Shaping a minibinder against bacterial peptide deformylase

The target is bacterial peptide deformylase, which removes the formyl group from newly made proteins: MAVYQVVQMGDPVLKEKAKPIRNINDSVLRLLDNLRDTLYEYDGVGLAAPQIGISKRAIVIDTGEEYYELINPEIIESEGEDKSIEGCLSIPQLSGMVKRSARVLVKGINREGKELMIDAEGLLSRALQHEIDHLDGILFVDRAEWVARKE

The starting design is a 78-residue minibinder: RRRRRRRRRIPELSERGYEALYLAAAQYEFQGRTPSDEEFDRILDILESGDEEAIEELLELAGDDEEIRRAAKKMARL

Predicted starting complex, target first:
């Protein structure tokens, strides 16, 4: 089983802008499988490829109600705002209050090369924005209004 | 990557307080509400104080609702 250790804050890979995926080959399919397997092992809601050390634009999200694999995801519309507490598998000792768009429309490509359009609100909207930030080298603590630390 | 220029409050919370933070946030989401800045500031002050009675009052808002507990776990693992 290829379950990766999730990369922790402080590692340079988390600060890089991940590179677009131009071809969906066996390496990309394996990347998606590894992201899913790692997400499952950590019981997470989302995971981006940089969090397993791969500087490429791929994410997986499982809210428990919806599951998505997205290659080259891009927010093409955003509306409203809300605030909530976020945590991250790469920063296990911190939580923060983060303002996000209340609704986003996200475009991406699935493992079969088909374009997806995801109109998201709530947890899915927040998770999509959180994971796409990872592809741009942005951590939730970079946006947080305040941060709390677990003893 | 941008340096942190604004003052960030970084209180240290006990394990119980940390759990209560997420449960309170999840309770707001379950109610379909966005908490105000003042509401979260008060919650954080209570949790940072370590006042066990005040923390218990906050935990009572969440109760033993399995949906709220599940939502809290999800918020922590984006």
């Amino acid at each position: 089983m290829a379950v990766y250790q999730v990369v922790q804050m402080g590692d340079p890979v988390l600060k890089e802008k991940a590179k677009p995926i131009r071809n969906i080959n066996d390496s990309v399919l394996r990347l998606l499988d590894n992201l899913r397997d790692t997400l499952y092992e950590y019981d997470g809601v989302g995971l981006a490829a940089p969090q397993i050390g791969i500087s490429k634009r791929a994410i997986v999200i499982d809210t428990g109600e919806e599951y998505y694999e997205l290659i080259n995801p891009e927010i093409i519309e955003s509306e409203g705002e809300d605030k909530s507490i976020e945590g991250c598998l790469s920063i296990p000792q911190l939580s923060g209050m983060v303002k996000r768009s209340a609704r986003v429309l996200v475009k991406g490509i699935n493992r079969e090369g088909k374009e997806l359009m995801i109109d998201a609100e709530g947890l899915l909207s927040r998770a999509l924005q959180h994971e796409i930030d990872h592809l741009d080298g942005i951590l939730f603590v970079d946006r947080a209004e305040w941060v709390a630390r677990k003893e | 990557r941008r340096r942190r220029r604004r003052r960030r409050r970084i209180p240290e919370l006990s394990e119980r307080g940390y759990e209560a933070l997420y449960l309170a946030a999840a309770q707001y989401e379950f109610q379909g509400r966005t908490p105000s800045d003042e509401e979260f500031d008060r919650i954080l002050d209570i949790l940072e104080s370590g006042d066990e009675e005040a923390i218990e009052e906050l935990l009572e808002l969440a109760g033993d609702d399995e949906e709220i507990r599940r939502a809290a776990k999800k918020m922590a693992r984006l």

The site has three parts. The target's strand around Trp146 to Lys150 pairs with a short binder strand, the surface around its Ile85 and Ser95 meets the binder's first two helices, and a pocket lined by its Val45, Arg126 and His130 receives the binder's C-terminus.

Every structure and binding effect here is computed, not measured. Swaps are always in the binder, and the residues they touch belong to the target.

Round one makes Glu15Ile and Tyr18His in the first helix. Glu15 rests on Lys150, while Tyr18 hydrogen-bonds to Leu94 and Ser95 and lies against Arg149 and Lys150. Owing to these swaps, the modelled complex weakens sharply. No reliable pose emerges, perhaps because histidine cannot span the gap that tyrosine fills.

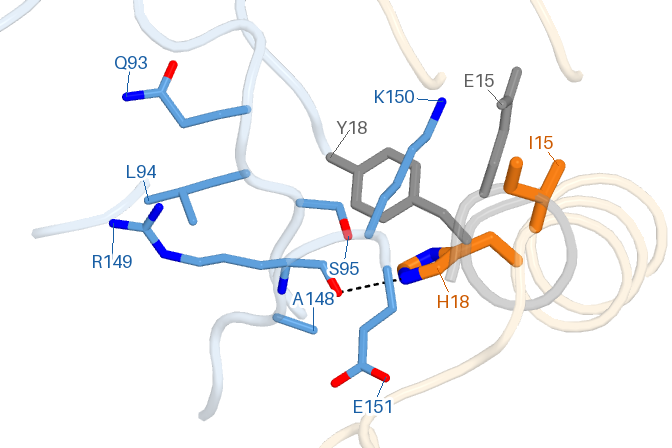
Tyr18His and Glu15Ile near the target's Ser95 and Lys150, with old side chains gray, new ones orange and target residues blue. The close-ups each come from a single predicted structure, whose polar contacts are dashed; the discussion ignores those that don't recur across predictions.

Round two tries Pro11Leu and Glu12Ile in the strand. Pro11 touches Ala148 and makes a backbone hydrogen bond with Arg149, which Glu12 leans on. Predicted affinity turns out higher, and both swaps are kept. Leu11 adds contact with Trp146 and a backbone bond to Val147, and Ile12 reaches Glu151. Leucine has the backbone NH that proline lacks, which probably extends the strand pairing.

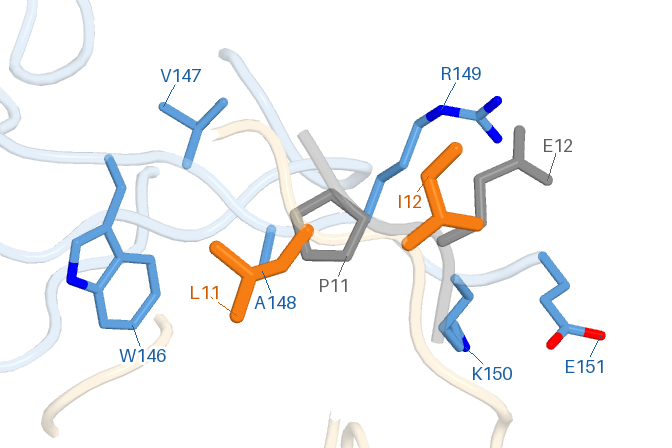
Pro11Leu and Glu12Ile along the target's Trp146 to Glu151.

Round three combines Arg9His, Tyr18Phe and Tyr22Asn. Arg9 pairs with the Val147 backbone, both tyrosines hydrogen-bond to Ser95, and Tyr22 also covers Ile85. The predicted grip neither tightens nor loosens appreciably, so the best design so far stays. His9 keeps the pairing, Phe18 gives up its hydrogen bonds but packs against Leu94, and Asn22 leaves Ile85 while holding Ser95. At position 18, the ring may matter more than the hydroxyl.

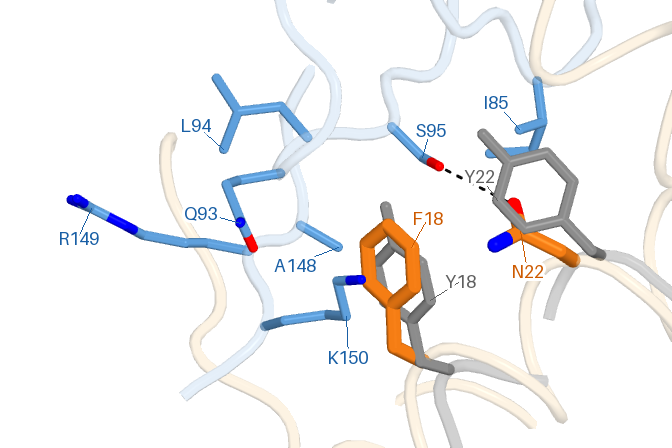
Tyr18Phe and Tyr22Asn around the target's Ile85, Leu94 and Ser95.

Round four brings Glu29Met in the first helix, with Lys73His and Met75Leu in the last. Glu29 grazes Ser84 and Leu123, Lys73 has no lasting partner, and Met75 touches Ile85 and bonds to the Gly87 backbone. With these swaps the modelled complex strengthens, and all three carry forward. Met29 settles on Leu123, His73 hydrogen-bonds to the target's Asp43, and Leu75 keeps only its backbone bond. A nonpolar neighbor plausibly suits Leu123 better than a charged one, though the credit cannot be divided.

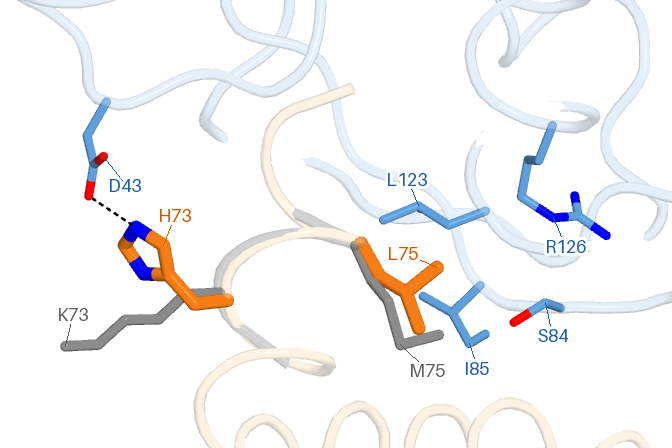
Met75Leu and Lys73His with the target's Asp43, Ile85 and Leu123.

Round five makes Leu11Pro and Ile12Tyr, where Leu11 lies on Trp146 and Ala148, and Ile12 on Arg149 and Glu151. Computed affinity comes out lower. Pro11 loses Trp146 and the Val147 bond, and Tyr12 loses Glu151. This mirrors round two and again suggests that the pairing benefits from a free NH.

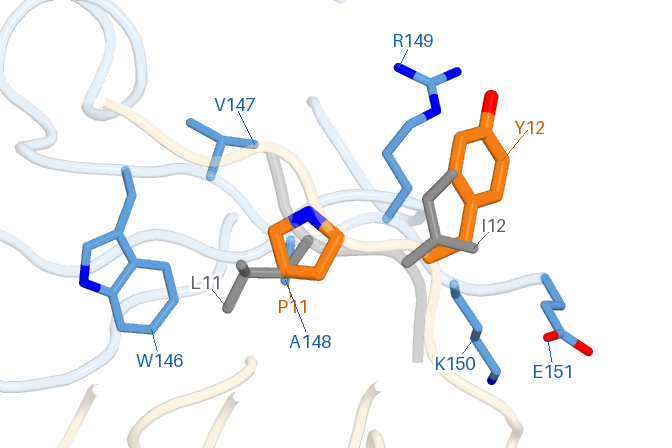
Leu11Pro and Ile12Tyr beside the target's Trp146, Val147 and Arg149.

Round six tries Arg8Gly and Ile10Leu at the start of the strand. Arg8 bonds to the Val141 backbone and lies along Ala144 to Trp146, while Ile10 touches Val147. The variant's predicted grip tightens, making it the best design so far. Gly8 forms a backbone bond with Glu145, Leu10 adds Ala148, and the binder's Arg6 meets Trp146. Glycine's flexibility may let the pairing run further.

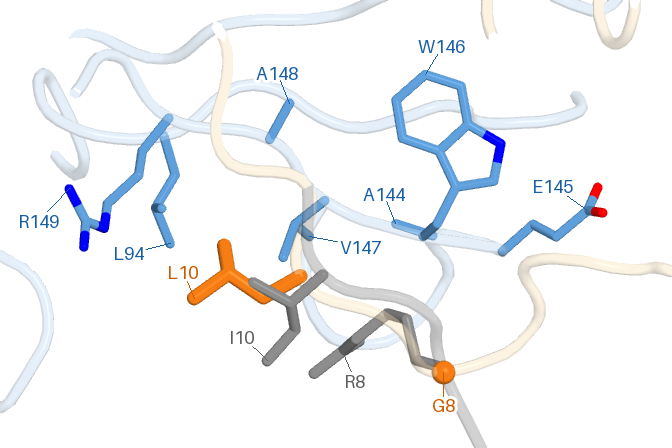
Arg8Gly and Ile10Leu along the target's Ala144 to Arg149.

Round seven combines Ser14Tyr, Tyr18Asp and Arg77Met. Ser14, just past the strand, brushes Glu151, Tyr18 sits between Ser95 and Lys150, and Arg77, in the tail, touches Leu89 and bonds to the Tyr42 and Val45 backbones. The modelled complex weakens greatly and has no dependable pose. Replacing a well-packed ring with a small charged group is one likely cause.

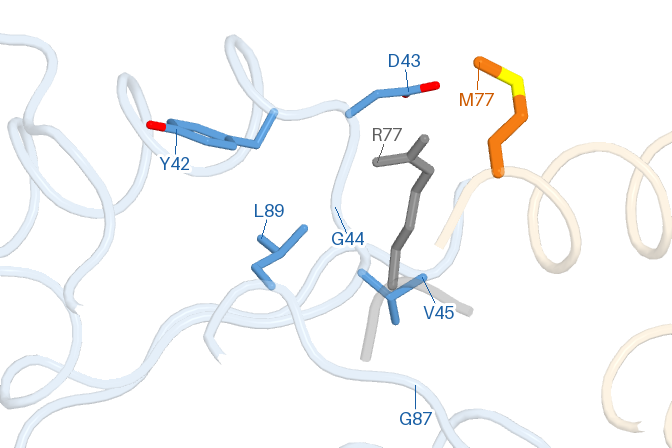
Arg77Met, laid onto the earlier design's pose, near the target's Tyr42, Val45 and Leu89.

Round eight makes Ala25Phe and Asp37Gln. Ala25 faces Ile85 from the first helix, and Asp37, in the second, forms a salt bridge with Lys83 but also lies near Glu145. Predicted affinity turns out far lower, without a convincing pose. Phenylalanine may be too bulky against Ile85, and glutamine cannot keep the salt bridge.

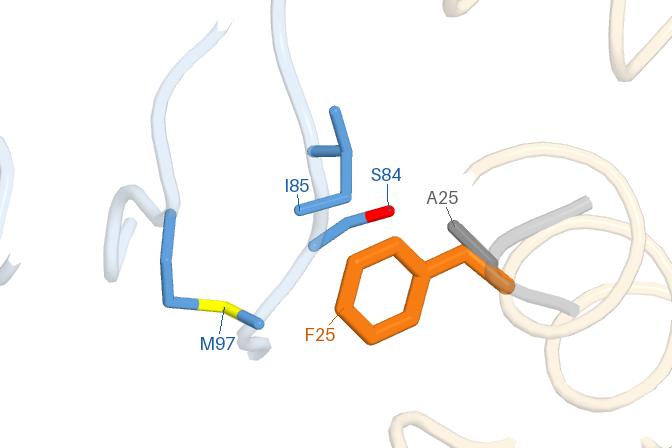
Ala25Phe, placed on the earlier design's pose, by the target's Ser84, Ile85 and Met97.

Round nine tries Ile12Glu, Tyr22Gln and Arg77Met. The old residues touch Arg149 and Glu151, Ile85 and Ser95, and Tyr42, Val45 and Leu89, respectively. The computed grip loosens. Glu12 gains a salt bridge with Arg149, but Gln22 only skims Ser95, and Met77 trades the Tyr42 bond for contact with the target's Gly44. The new charge pair apparently cannot offset the losses.

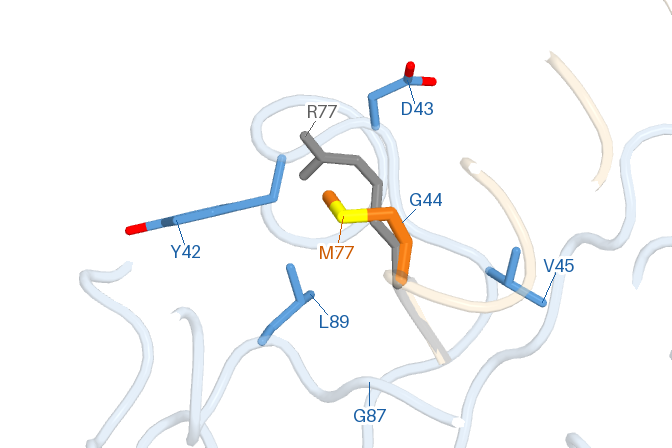
Arg77Met among the target's Tyr42, Gly44, Val45 and Leu89.

Round ten makes Arg6Asn, in the N-terminal loop, and Leu11Trp. Both old residues rest on Trp146. Owing to the pair, the modelled complex weakens. Trp11 keeps leucine's partners, but Asn6 finds none, and the binder's Gly8 loses its bond to Glu145. The start of the strand may be fraying.

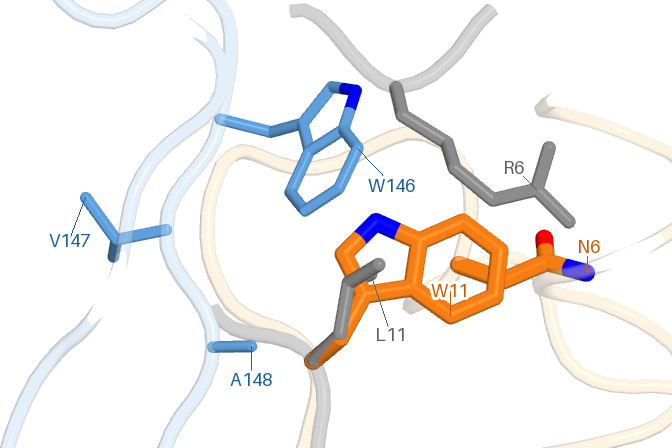
Leu11Trp and Arg6Asn near the target's Trp146, Val147 and Ala148.

Round eleven combines Ala25Gln, Lys74Glu and Leu78Tyr. Ala25 meets Ile85, Lys74 touches Val45, Thr63 and Leu123, and Leu78 fills the pocket formed by Val45, Glu86, Arg126, Ala127 and His130. Predicted affinity falls steeply, and no trustworthy pose remains. Crowding at either 25 or 78, or the charge reversal at 74, could be responsible.

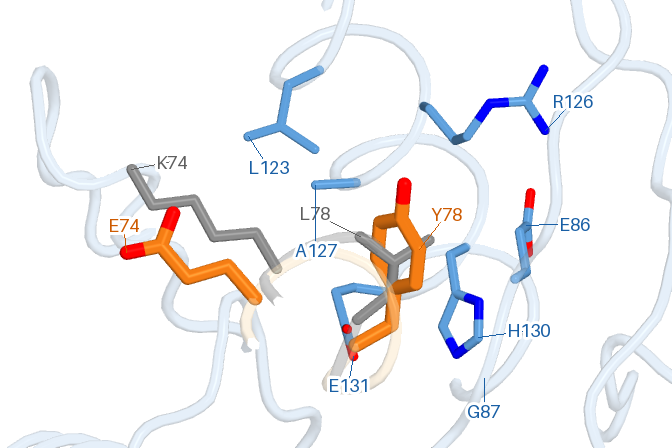
Leu78Tyr and Lys74Glu near the target's Glu86, Arg126 and His130.

Round twelve makes Ala76Lys and Leu78Asn. Ala76, in the last helix, scarcely reaches Gly87 and Cys88, while Leu78 occupies the pocket. The predicted grip loosens drastically, again with no reliable pose. Asparagine is probably a poor substitute for a buried hydrocarbon, though the long lysine may also interfere.

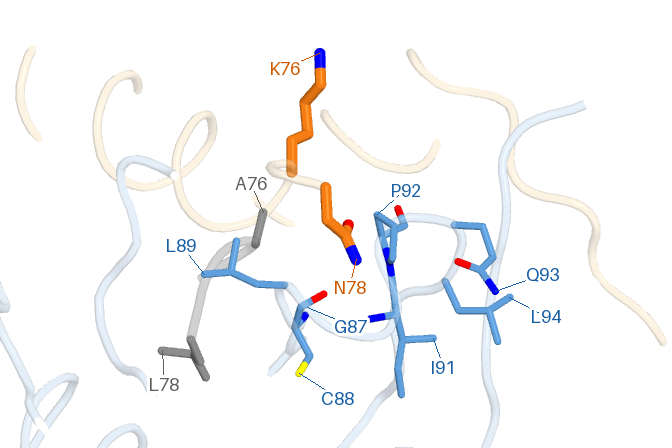
Leu78Asn and Ala76Lys, laid onto the earlier design's pose, with the target's Gly87, Cys88 and Leu89.

Round thirteen pairs Tyr18Phe, at the Ser95 contact, with Leu78Tyr in the pocket. With these swaps the modelled complex weakens. Phe18 packs much as in round three, but the binder's Tyr22 loses its Ser95 bond. Tyr78 adds Leu123 and loses the backbone bond to the target's Gly46, suggesting that the ring shifts the tail. Since a pose survives here, Tyr78 alone probably does not explain round eleven.

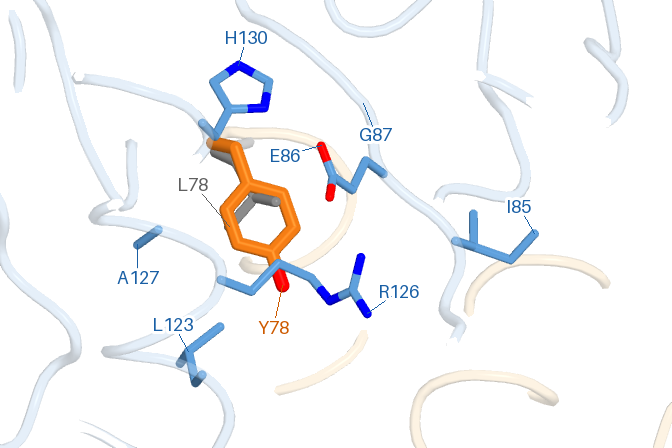
Leu78Tyr among the target's Glu86, Leu123, Arg126 and His130.

Round fourteen tries Leu75Phe and Leu78Phe. Both leucines bond to the Gly87 backbone, and Leu78 also bonds to Gly46. Computed affinity turns out much lower, with no credible pose. Two rings may be more than the pocket and its rim can hold.

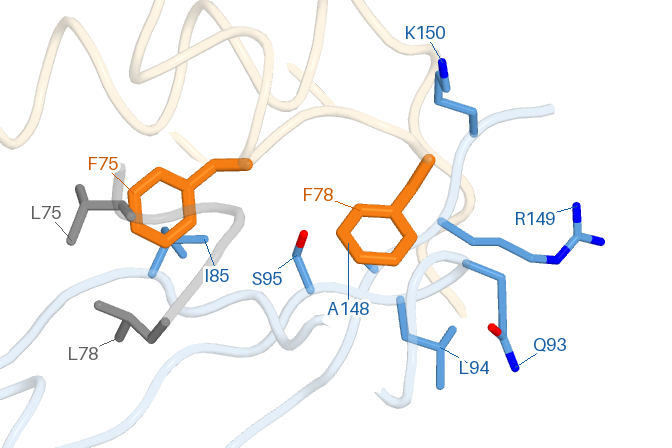
Leu78Phe and Leu75Phe, placed on the earlier design's pose, with the target's Ile85, Leu94 and Ser95.

Round fifteen makes Arg4Lys and Ala25Pro. Arg4, in the N-terminal loop, forms a salt bridge with Glu145, and Ala25 sits against Ile85. The predicted grip loosens severely. Neither new residue holds a contact, and the binder's Met29 leaves Leu123. Proline likely distorts the helix that carries both positions 25 and 29.

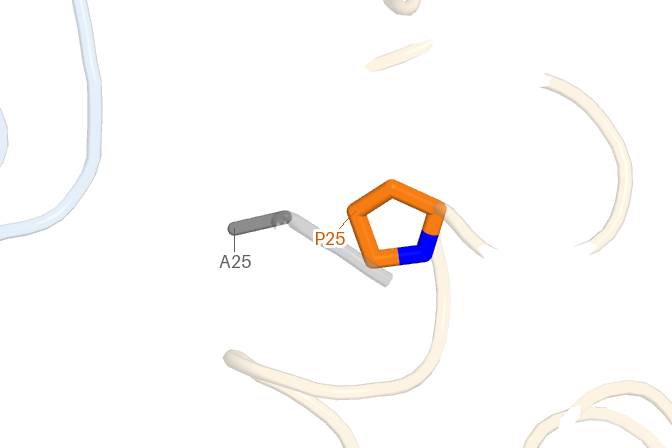
Ala25Pro, with the old binder laid onto the new pose and no target residue close enough to draw.

Round sixteen brings Arg9Met and Tyr18Arg. Arg9 pairs with Val147, and Tyr18 packs on Ser95 and Ala148 to Lys150. Owing to these swaps, the modelled complex weakens greatly. Met9 preserves the pairing. Arg18 hydrogen-bonds to Pro92 and Ser95 but loses the ring's packing, and its charge may be unwelcome beside Arg149 and Lys150.

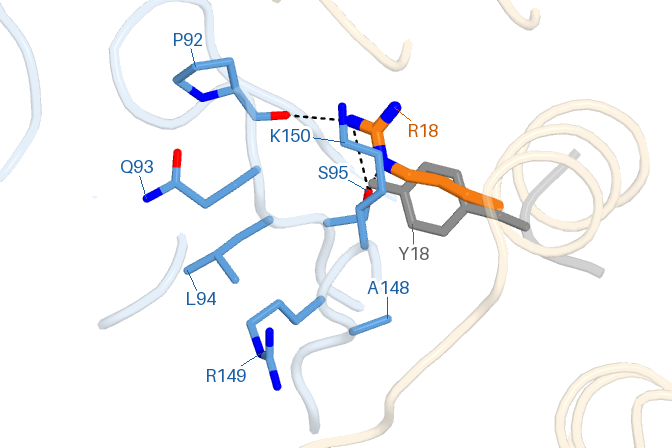
Tyr18Arg near the target's Pro92, Ser95, Arg149 and Lys150.

Round seventeen tries Leu11Gln and, in the second helix, Leu44Met. Both leucines touch Trp146. Predicted affinity comes out lower. The new residues keep the same partners, so the contacts do not explain the drop, though polar glutamine may suit the tryptophan less well.

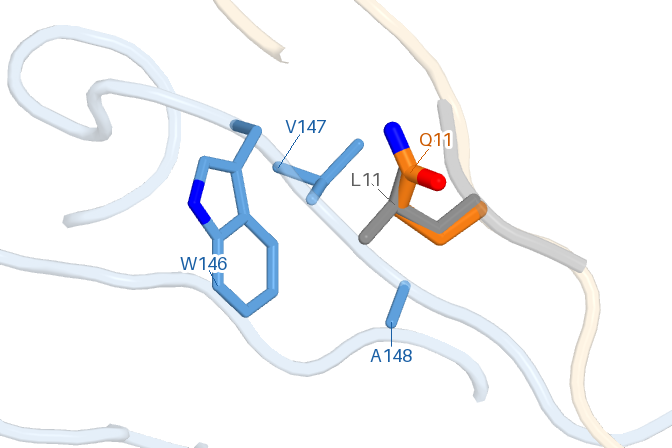
Leu11Gln beside the target's Trp146, Val147 and Ala148.

Round eighteen makes Arg9Gly and Leu75Tyr, whose old residues bond to the backbones of Val147 and Gly87, respectively. The computed grip loosens sharply. Both bonds survive and Tyr75 reaches Leu123 and Arg126, but the binder loses the contacts of Met29 with Leu123, Leu78 with Gly46, and Arg6 with Trp146. The ring may displace its neighbors, and glycine may slacken the strand.

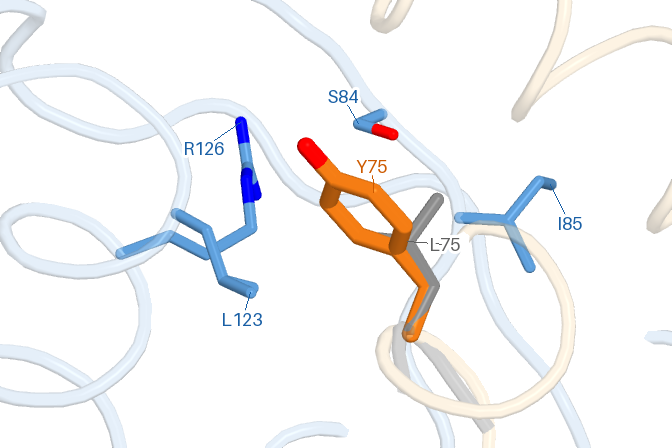
Leu75Tyr near the target's Ser84, Leu123 and Arg126.

Round nineteen combines Leu11Ile, Tyr18Leu and Leu75Tyr, at the contacts with Trp146, Ser95 and Gly87, respectively. The modelled complex weakens greatly. Ile11 keeps leucine's partners and Tyr75 presses on Ser84, Leu123 and Arg126, but Leu18 hardly reaches the target. Being nonpolar seems insufficient at 18 without a ring's reach.

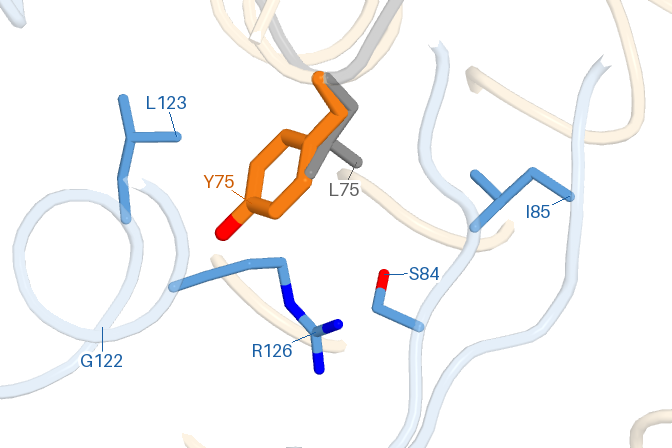
Leu75Tyr among the target's Ser84, Ile85, Leu123 and Arg126.

The best design overall comes from round six and carries Arg8Gly, Ile10Leu, Pro11Leu, Glu12Ile, Glu29Met, Lys73His and Met75Leu. It is predicted to bind far better than the start, with a confidently modelled interface: RRRRRRRGRLLILSERGYEALYLAAAQYMFQGRTPSDEEFDRILDILESGDEEAIEELLELAGDDEEIRRAAHKLARL

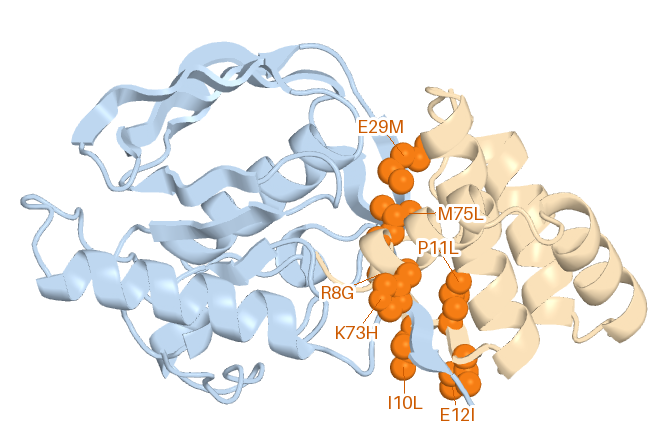
The final complex, with the target pale blue, the binder pale orange and the changed side chains as orange spheres.

Every round changes several residues, so the lessons for single positions are inferences. The predictions favor unbroken backbone pairing between binder residues 8 to 13 and the target's Glu145 to Glu151, with glycine at 8 and aliphatic side chains at 10 to 12. On the first helix, they favor a six-membered aromatic ring at 18, tyrosine at 22 over the target's Ile85 and Ser95, small alanine at 25, and methionine at 29 against its Leu123. At the C-terminus, they favor leucine at 78 in the pocket and at 75 beside it, with His73, Lys74 and Arg77 holding the rim. They count against proline at 11 or 25, bulk at 25, non-aromatic residues at 18, rings at 75 or 78, and a small polar residue in the pocket.